Interviewer: What surface of the target does this binder cover?

Designer: A patch of loops and a little helix, rich in aromatic and positively charged side chains, on a DUF192 domain-containing protein from unclassified Candidatus Micrarchaeota. All structures and binding changes here are computed, with nothing measured at the bench.

Interviewer: The target's sequence is: MVQVRKKANKRVLWPYCATASTHFRKMKGIMFKKAFEPLLFDFDEEGTRRNAIHSFFCPQFDAVFLDSSKKIVDVIPQIKPWNPFIVPAKPARYLIETPAGDAKRVRVKIGMQLEWK

The starting nanobody, numbered sequentially along its chain, is: QVQLVESGGGSVQAGGSLRLSCAASGSTSTEAIFGWFRQAPGKEREGVAALVSDDGETYYANSVKGRFTVSLDNAKNTVYLQMNSLKPEDTALYYCAALVRLKLGGGDPELKAYWGQGTQVTVSA

The two are predicted to dock like this:
């Protein structure tokens, strides 16, 4: 678990964020969960198509993609299930999957710099 | 490329059982998610069961838990769906899907979904 904050003013966006760093954890994500803590992915390398995600068997969720400097480069809200190929609009290294509506609630936007520890 | 071929569908009375098979060809048995989906006439496609080939972890829709079992035979590259205690509400076209991450042509790996053509299951009251 890590805490995710806005770097500029240290505002806590998500006090508890699970991490998915293994290949298998990245494949499973939030499948078949009704409720889940936000999930942070590290793709190891920055990219677009190589870092595509899916929503098979997932509840609705928001996807927040960040580049290697942990800057938000894409926000895709309200992703519906059964989508096999969801691609970030710009190269991303990190992804945060949150319950649907959470990205708006915490007021993330493209260009925002995040940090976590 | 991946091809998926379902078999084992048919007609059965309520309370009966059927076993569906999904034979996969191509490079799919490792690092894939296999899923069974169903669609009744006039309804949306719904997920039934999924299996992660790497660790064998399985997932089920609430409507089928305790009645359906998904399994994988790695040697035959075949995914099975054992359906017990069938109900008329289980009547649908059942098809399997594979979600894989492939490295195509030496470029970036891509997440790809492959679908079978489906097999009909009909459960009479």
């Amino acid at each position: 678990m890590v805490q995710v904050r806005k770097k500029a003013n240290k505002r806590v966006l998500w006090p508890y964020c699970a991490t998915a760093s293994t290949h298998f954890r990245k494949m499973k994500g939030i499948m078949f969960k009704k409720a889940f803590e936000p999930l942070l992915f590290d793709f190891d390398e920055e990219g677009t198509r190589r870092n595509a995600i899916h929503s098979f068997f997932c509840p609705q969720f928001d996807a927040v993609f960040l580049d290697s400097s942990k800057k938000i480069v894409d926000v895709i809200p309200q992703i519906k299930p059964w989508n096999p190929f969801i691609v970030p609009a710009k190269p991303a290294r990190y992804l945060i999957e949150t319950p649907a509506g959470d990205a708006k609630r915490v007021r993330v936007k493209i260009g925002m710099q995040l940090e976590w520890k | 490329q991946v091809q998926l071929v379902e078999s084992g569908g048919g007609s059965v009375q309520a309370g009966g059982s059927l076993r569906l098979s999904c034979a996969a060809s191509g490079s799919t048995s490792t690092e894939a998610i296999f899923g069974w989906f169903r669609q009744a006439p006039g309804k949306e496609r719904e997920g039934v069961a999924a299996l992660v080939s790497d660790d064998g972890e399985t997932y089920y829709a609430n409507s089928v838990k305790g009645r359906f079992t998904v399994s994988l035979d790695n040697a035959k590259n075949t995914v099975y769906l054992q359906m017990n205690s069938l109900k008329p509400e289980d009547t649908a076209l059942y098809y399997c899907a594979a979600l894989v991450r492939l490295k195509l042509g030496g470029g970036d790996p891509e997440l790809k979904a492959y679908w079978g053509q489906g097999t009909q299951v009909t459960v009479s009251a």

Should p.Gly35Tyr + p.Tyr59Phe + p.Leu99Phe bind worse than that?

Designer: Yes, worse, by prediction. Binder Gly35 grazes target Phe57, while Tyr59 rests on target Phe32 and Leu99 on target His54 and Pro84. The mutant has no reliable pose. Crowding is plausible, but no single replacement can be blamed.

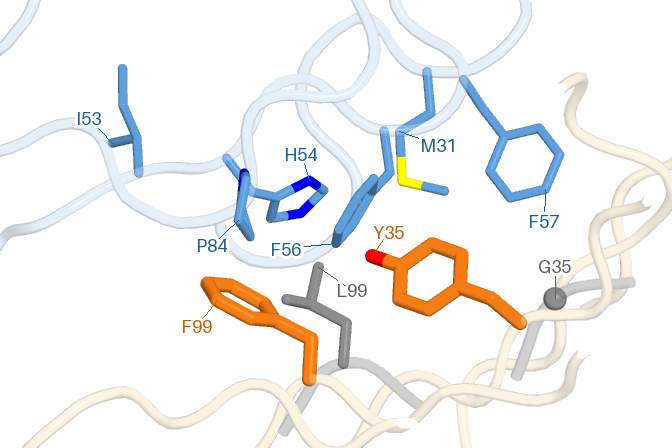
The p.Leu99Phe and p.Gly35Tyr sites near target His54, Phe57 and Pro84, with old side chains gray, new ones orange and target residues blue. Dashes in these pictures mark polar contacts in a single prediction; a bond that most other predictions lack is treated as absent in the text.

Interviewer: Does binding go down with p.Val52Phe + p.Asp54Gly?

Designer: No, predicted binding goes up. In CDR2, Val52 touches target Lys28, whereas Phe52 also reaches target Phe24 and Met27. Gly54 largely gives up the aspartate's contact with Phe24. The ring may cover this greasy patch better, though glycine could contribute. The pair becomes the working design.

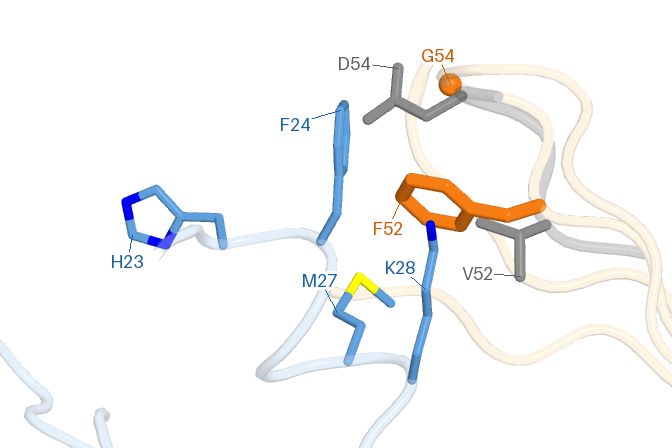
The p.Val52Phe and p.Asp54Gly sites with target Phe24, Met27 and Lys28.

Interviewer: Is binding lower or higher after p.Pro109Ile?

Designer: Higher, as modelled, so it stays. This CDR3 position keeps its packing on target Arg50 and adds Ala52. Binder Phe52 and Leu99 gain contacts too, apparently outweighing a lost hydrogen bond and salt bridge from binder Arg101 and Glu110.

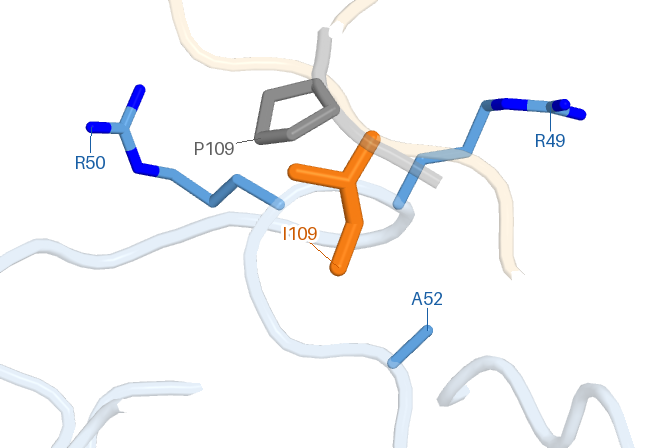
The p.Pro109Ile site with target Arg49, Arg50 and Ala52.

Interviewer: Should p.Asp55Thr + p.Ala113Phe bind worse than the working design?

Designer: Yes, far worse in the prediction. Binder Asp55 loses its salt bridge to target Lys28, as does binder Glu57. Phe113 merely touches the same target residues as alanine, Phe56 and Pro84. Lost charge pairing is a likely cause.

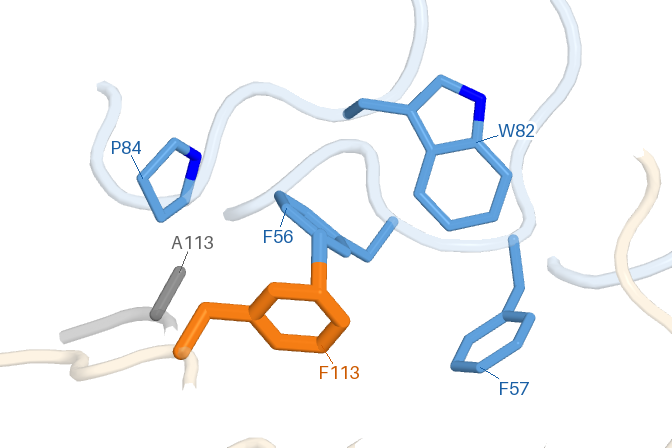
The p.Ala113Phe site with target Phe56 and Pro84.

Interviewer: Does binding drop with p.Asp55Gly + p.Glu110Leu?

Designer: Yes, predicted binding drops sharply. Leu110 lies against target Phe85 as glutamate does, but Gly55 makes no lasting contact, and both bridges to target Lys28 vanish again. That shared loss suggests the acid at 55 matters, although neither mutant isolates it.

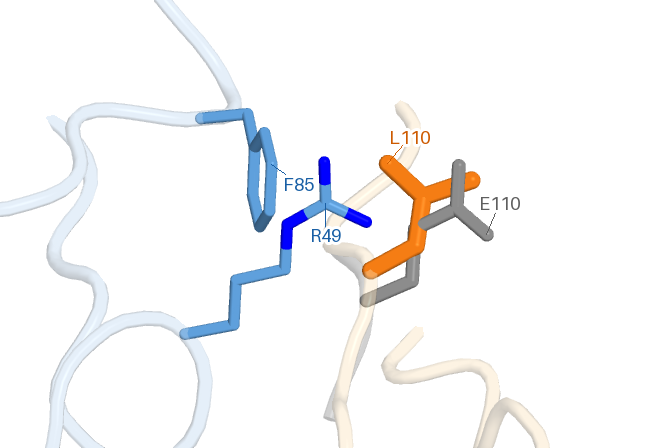
The p.Glu110Leu site with target Arg49 and Phe85.

Interviewer: Lower or higher with p.Ser53Thr?

Designer: Neither; computed binding is essentially the same. Neither side chain stays in touch with the target, so serine remains.

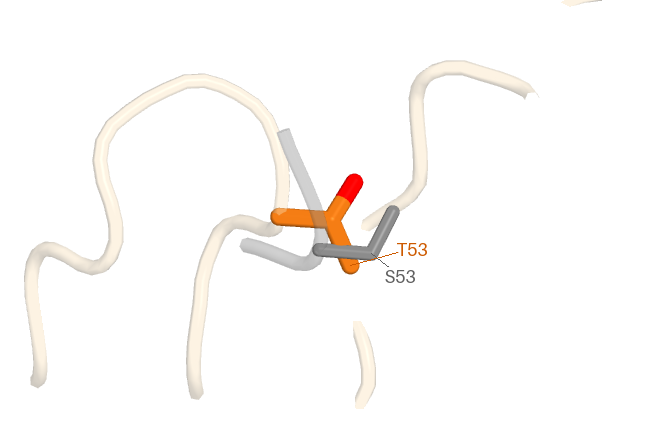
The p.Ser53Thr site, with no target residue close enough to draw.

Interviewer: Should p.Arg101Ile + p.Leu102Asn bind worse?

Designer: No, it is expected to bind better, and both replacements join the working design. The contacts don't explain why: neither CDR3 position holds the target before or after, and binder Glu110 even leaves target Phe85.

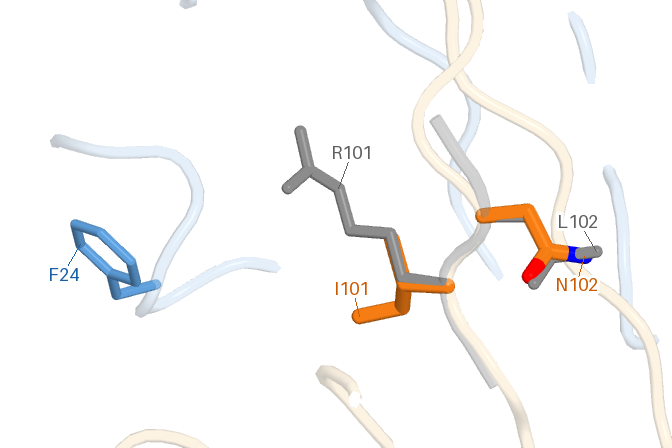
The p.Arg101Ile and p.Leu102Asn sites with target Phe24.

Interviewer: Does binding fall with p.Gly107Tyr?

Designer: Yes, steeply, as modelled. Tyrosine only brushes target Arg50, as glycine does, while binder Gly106 loses its backbone hydrogen bond to Arg50 and Ile109 leaves target Ala52. Glycine may permit a loop shape that tyrosine disturbs.

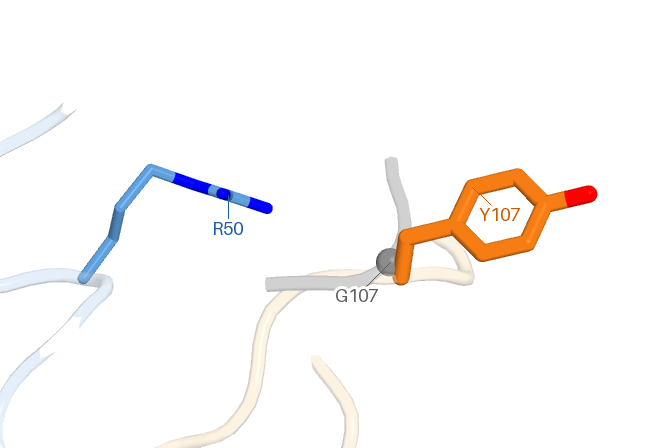
The p.Gly107Tyr site with target Arg50, the old binder laid onto the new pose.

Interviewer: Lower or higher with p.Gly35Leu?

Designer: Much lower, by prediction. Glycine just reaches target Phe57, and with leucine no dependable pose emerges. Together with the earlier tyrosine mutant, this suggests there is little room here.

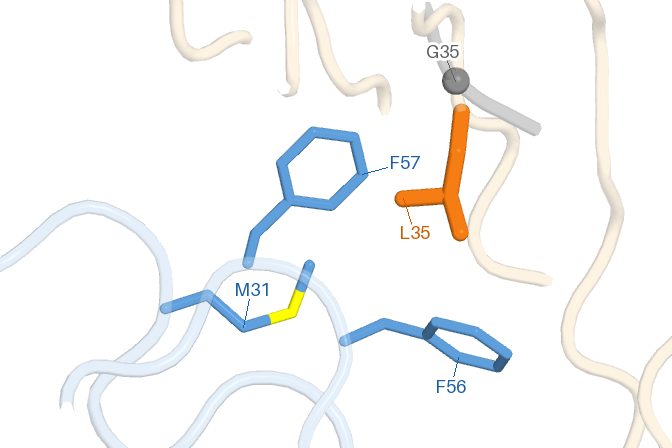
The p.Gly35Leu site with target Met31, Phe56 and Phe57.

Interviewer: Should p.Glu31Phe + p.Leu99Ser bind worse?

Designer: Yes, the prediction is far worse. In the working design, Glu31 of CDR1 meets target Phe24, and Leu99 covers target His54, Phe56 and Pro84. Serine offers less nonpolar surface, but the mutant's pose is too uncertain to say which replacement hurts.

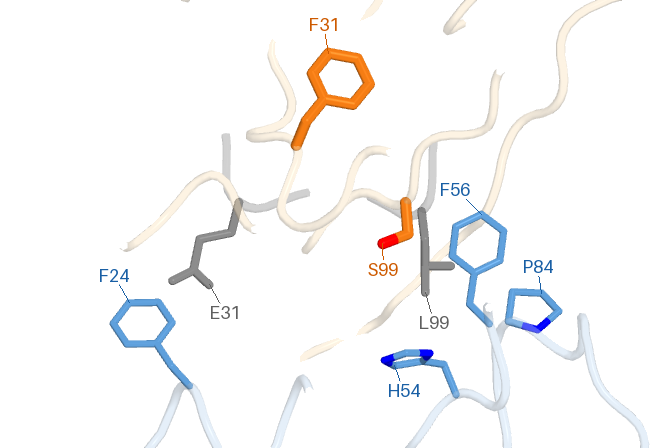
The p.Leu99Ser and p.Glu31Phe sites with target Phe24, His54, Phe56 and Pro84.

Interviewer: Does binding go down with p.Ser53Thr + p.Glu57Asp + p.Ile109Val?

Designer: No, predicted binding stays level. Thr53 makes no steady contact, Asp57 preserves the bridge to target Lys28, and Val109 trades target Arg50 and Ala52 for Arg25. These conservative replacements seem tolerated together, but none is kept.

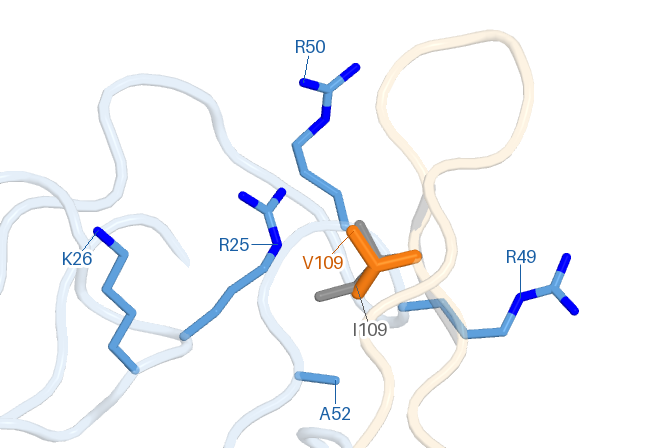
The p.Ile109Val site with target Arg25, Arg50 and Ala52.

Interviewer: Lower or higher with p.Ala97Val + p.Leu99Asn?

Designer: About equal, as computed, so the working design stands. Binder Ala97 skims target Phe56, whereas valine presses on Phe56 and Phe57. Asn99 loses target His54 but retains Phe56 and Pro84. Gain and loss may cancel; leucine is apparently not indispensable.

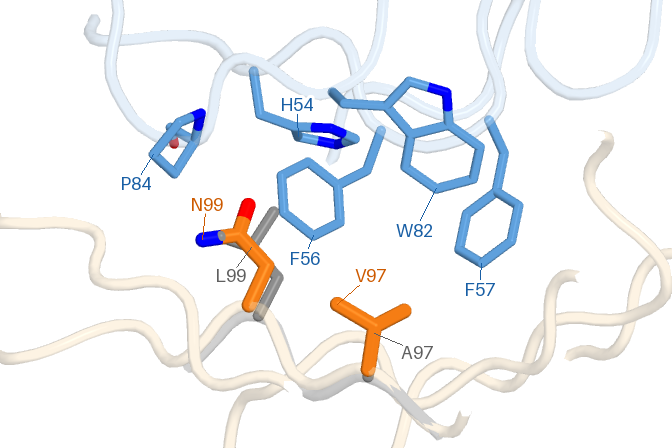
The p.Leu99Asn and p.Ala97Val sites with target His54, Phe56, Phe57 and Pro84.

Interviewer: Should p.Glu57Asp + p.Tyr59Glu + p.Leu111Met bind worse?

Designer: No, it is predicted to bind better, and all three are kept. Asp57 bridges target Lys26 as well as Lys28. Glu59 keeps tyrosine's packing on target Lys28 and Phe32, adding Met31 and a Lys28 salt bridge, while binder Asp55 switches to Lys26. Flexible Met111 adds target Arg25 and His54 to leucine's Ala52, Ile53 and Phe85. Both charge pairing and packing could help.

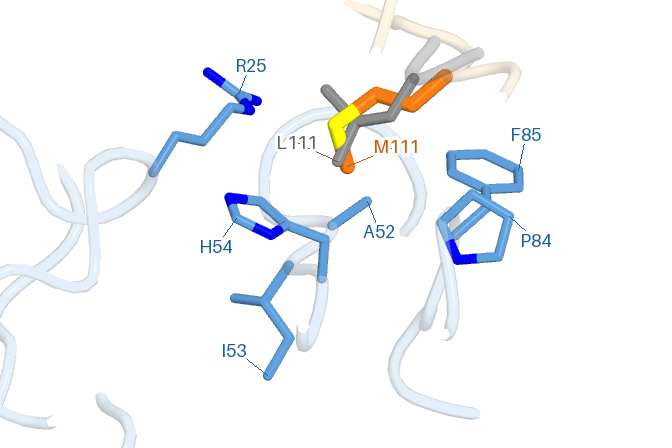
The p.Leu111Met site with target Arg25, Ala52, Ile53, His54 and Phe85.

Interviewer: Does binding decline with p.Glu59Tyr + p.Ile101Tyr + p.Gly107Gln?

Designer: Yes, modelled binding declines. Tyr59 cannot form glutamate's bridge to target Lys28, and binder Asp57 loses target Lys26. Tyr101, like isoleucine, hardly reaches the target. Gln107 leans on target Arg50, but binder Gly106 again loses its hydrogen bond there. Either loop could be responsible.

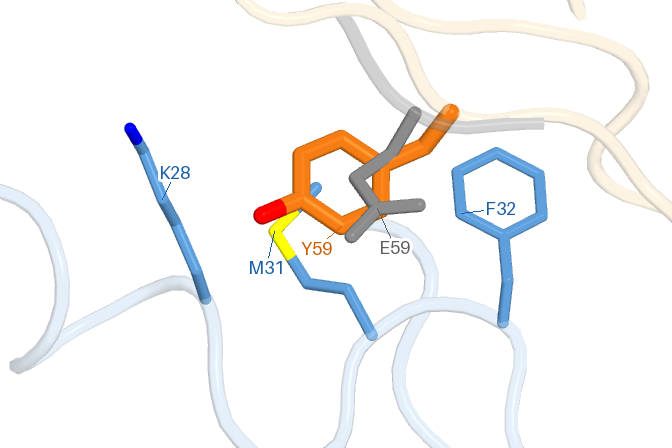
The p.Glu59Tyr site with target Lys28, Met31 and Phe32.

Interviewer: Lower or higher with p.Ile109Tyr?

Designer: Lower, by prediction. Tyrosine keeps isoleucine's contacts with target Arg25 and Ala52, adds Arg50 and hydrogen-bonds to the Ala52 backbone. Those gains don't explain the decline; perhaps the ring fits awkwardly.

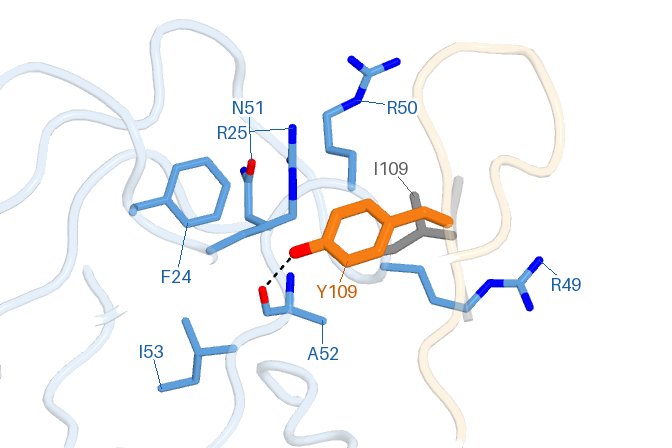
The p.Ile109Tyr site with target Arg25, Arg50 and Ala52.

Interviewer: Should p.Asp57Glu bind worse?

Designer: No, about the same is expected. Both acids bridge target Lys26 and Lys28, so charge seems to matter more than length. Aspartate stays.

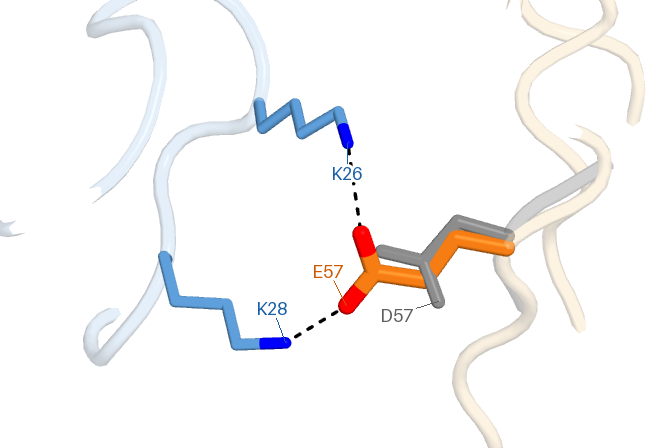
The p.Asp57Glu site with target Lys26 and Lys28.

Interviewer: Which design is best overall?

Designer: The one carrying p.Val52Phe + p.Asp54Gly + p.Glu57Asp + p.Tyr59Glu + p.Arg101Ile + p.Leu102Asn + p.Pro109Ile + p.Leu111Met. It has a confidently modelled interface and far better predicted binding than the start.

Its sequence is: QVQLVESGGGSVQAGGSLRLSCAASGSTSTEAIFGWFRQAPGKEREGVAALFSGDGDTEYANSVKGRFTVSLDNAKNTVYLQMNSLKPEDTALYYCAALVINKLGGGDIEMKAYWGQGTQVTVSA

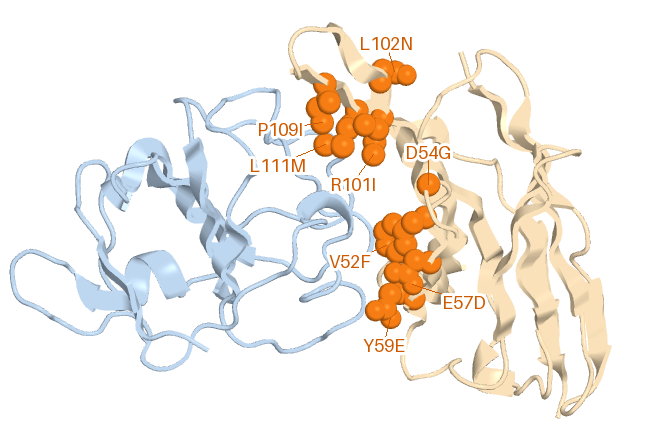
The final complex, target pale blue and binder pale orange, with side chains that differ from the start as orange spheres.

Interviewer: What does this target want from a binder?

Designer: The predictions favor acids at binder positions 55, 57 and 59, facing target Lys26 and Lys28, with Phe52 against target Lys26 and Met31. In CDR3 they favor medium-sized nonpolar side chains: Ile109 on target Arg25 and Ala52, and Met111 across target Ile53, His54 and Phe85. Binder Leu99, Ala113 and framework Phe37 and Trp115 cover the patch formed by target Phe56, Trp82 and Pro84. Several of these preferences rest on combined replacements.

The predictions argue against removing the acid at binder position 55, putting bulk in place of Gly35 or Gly107, or using tyrosine at 109.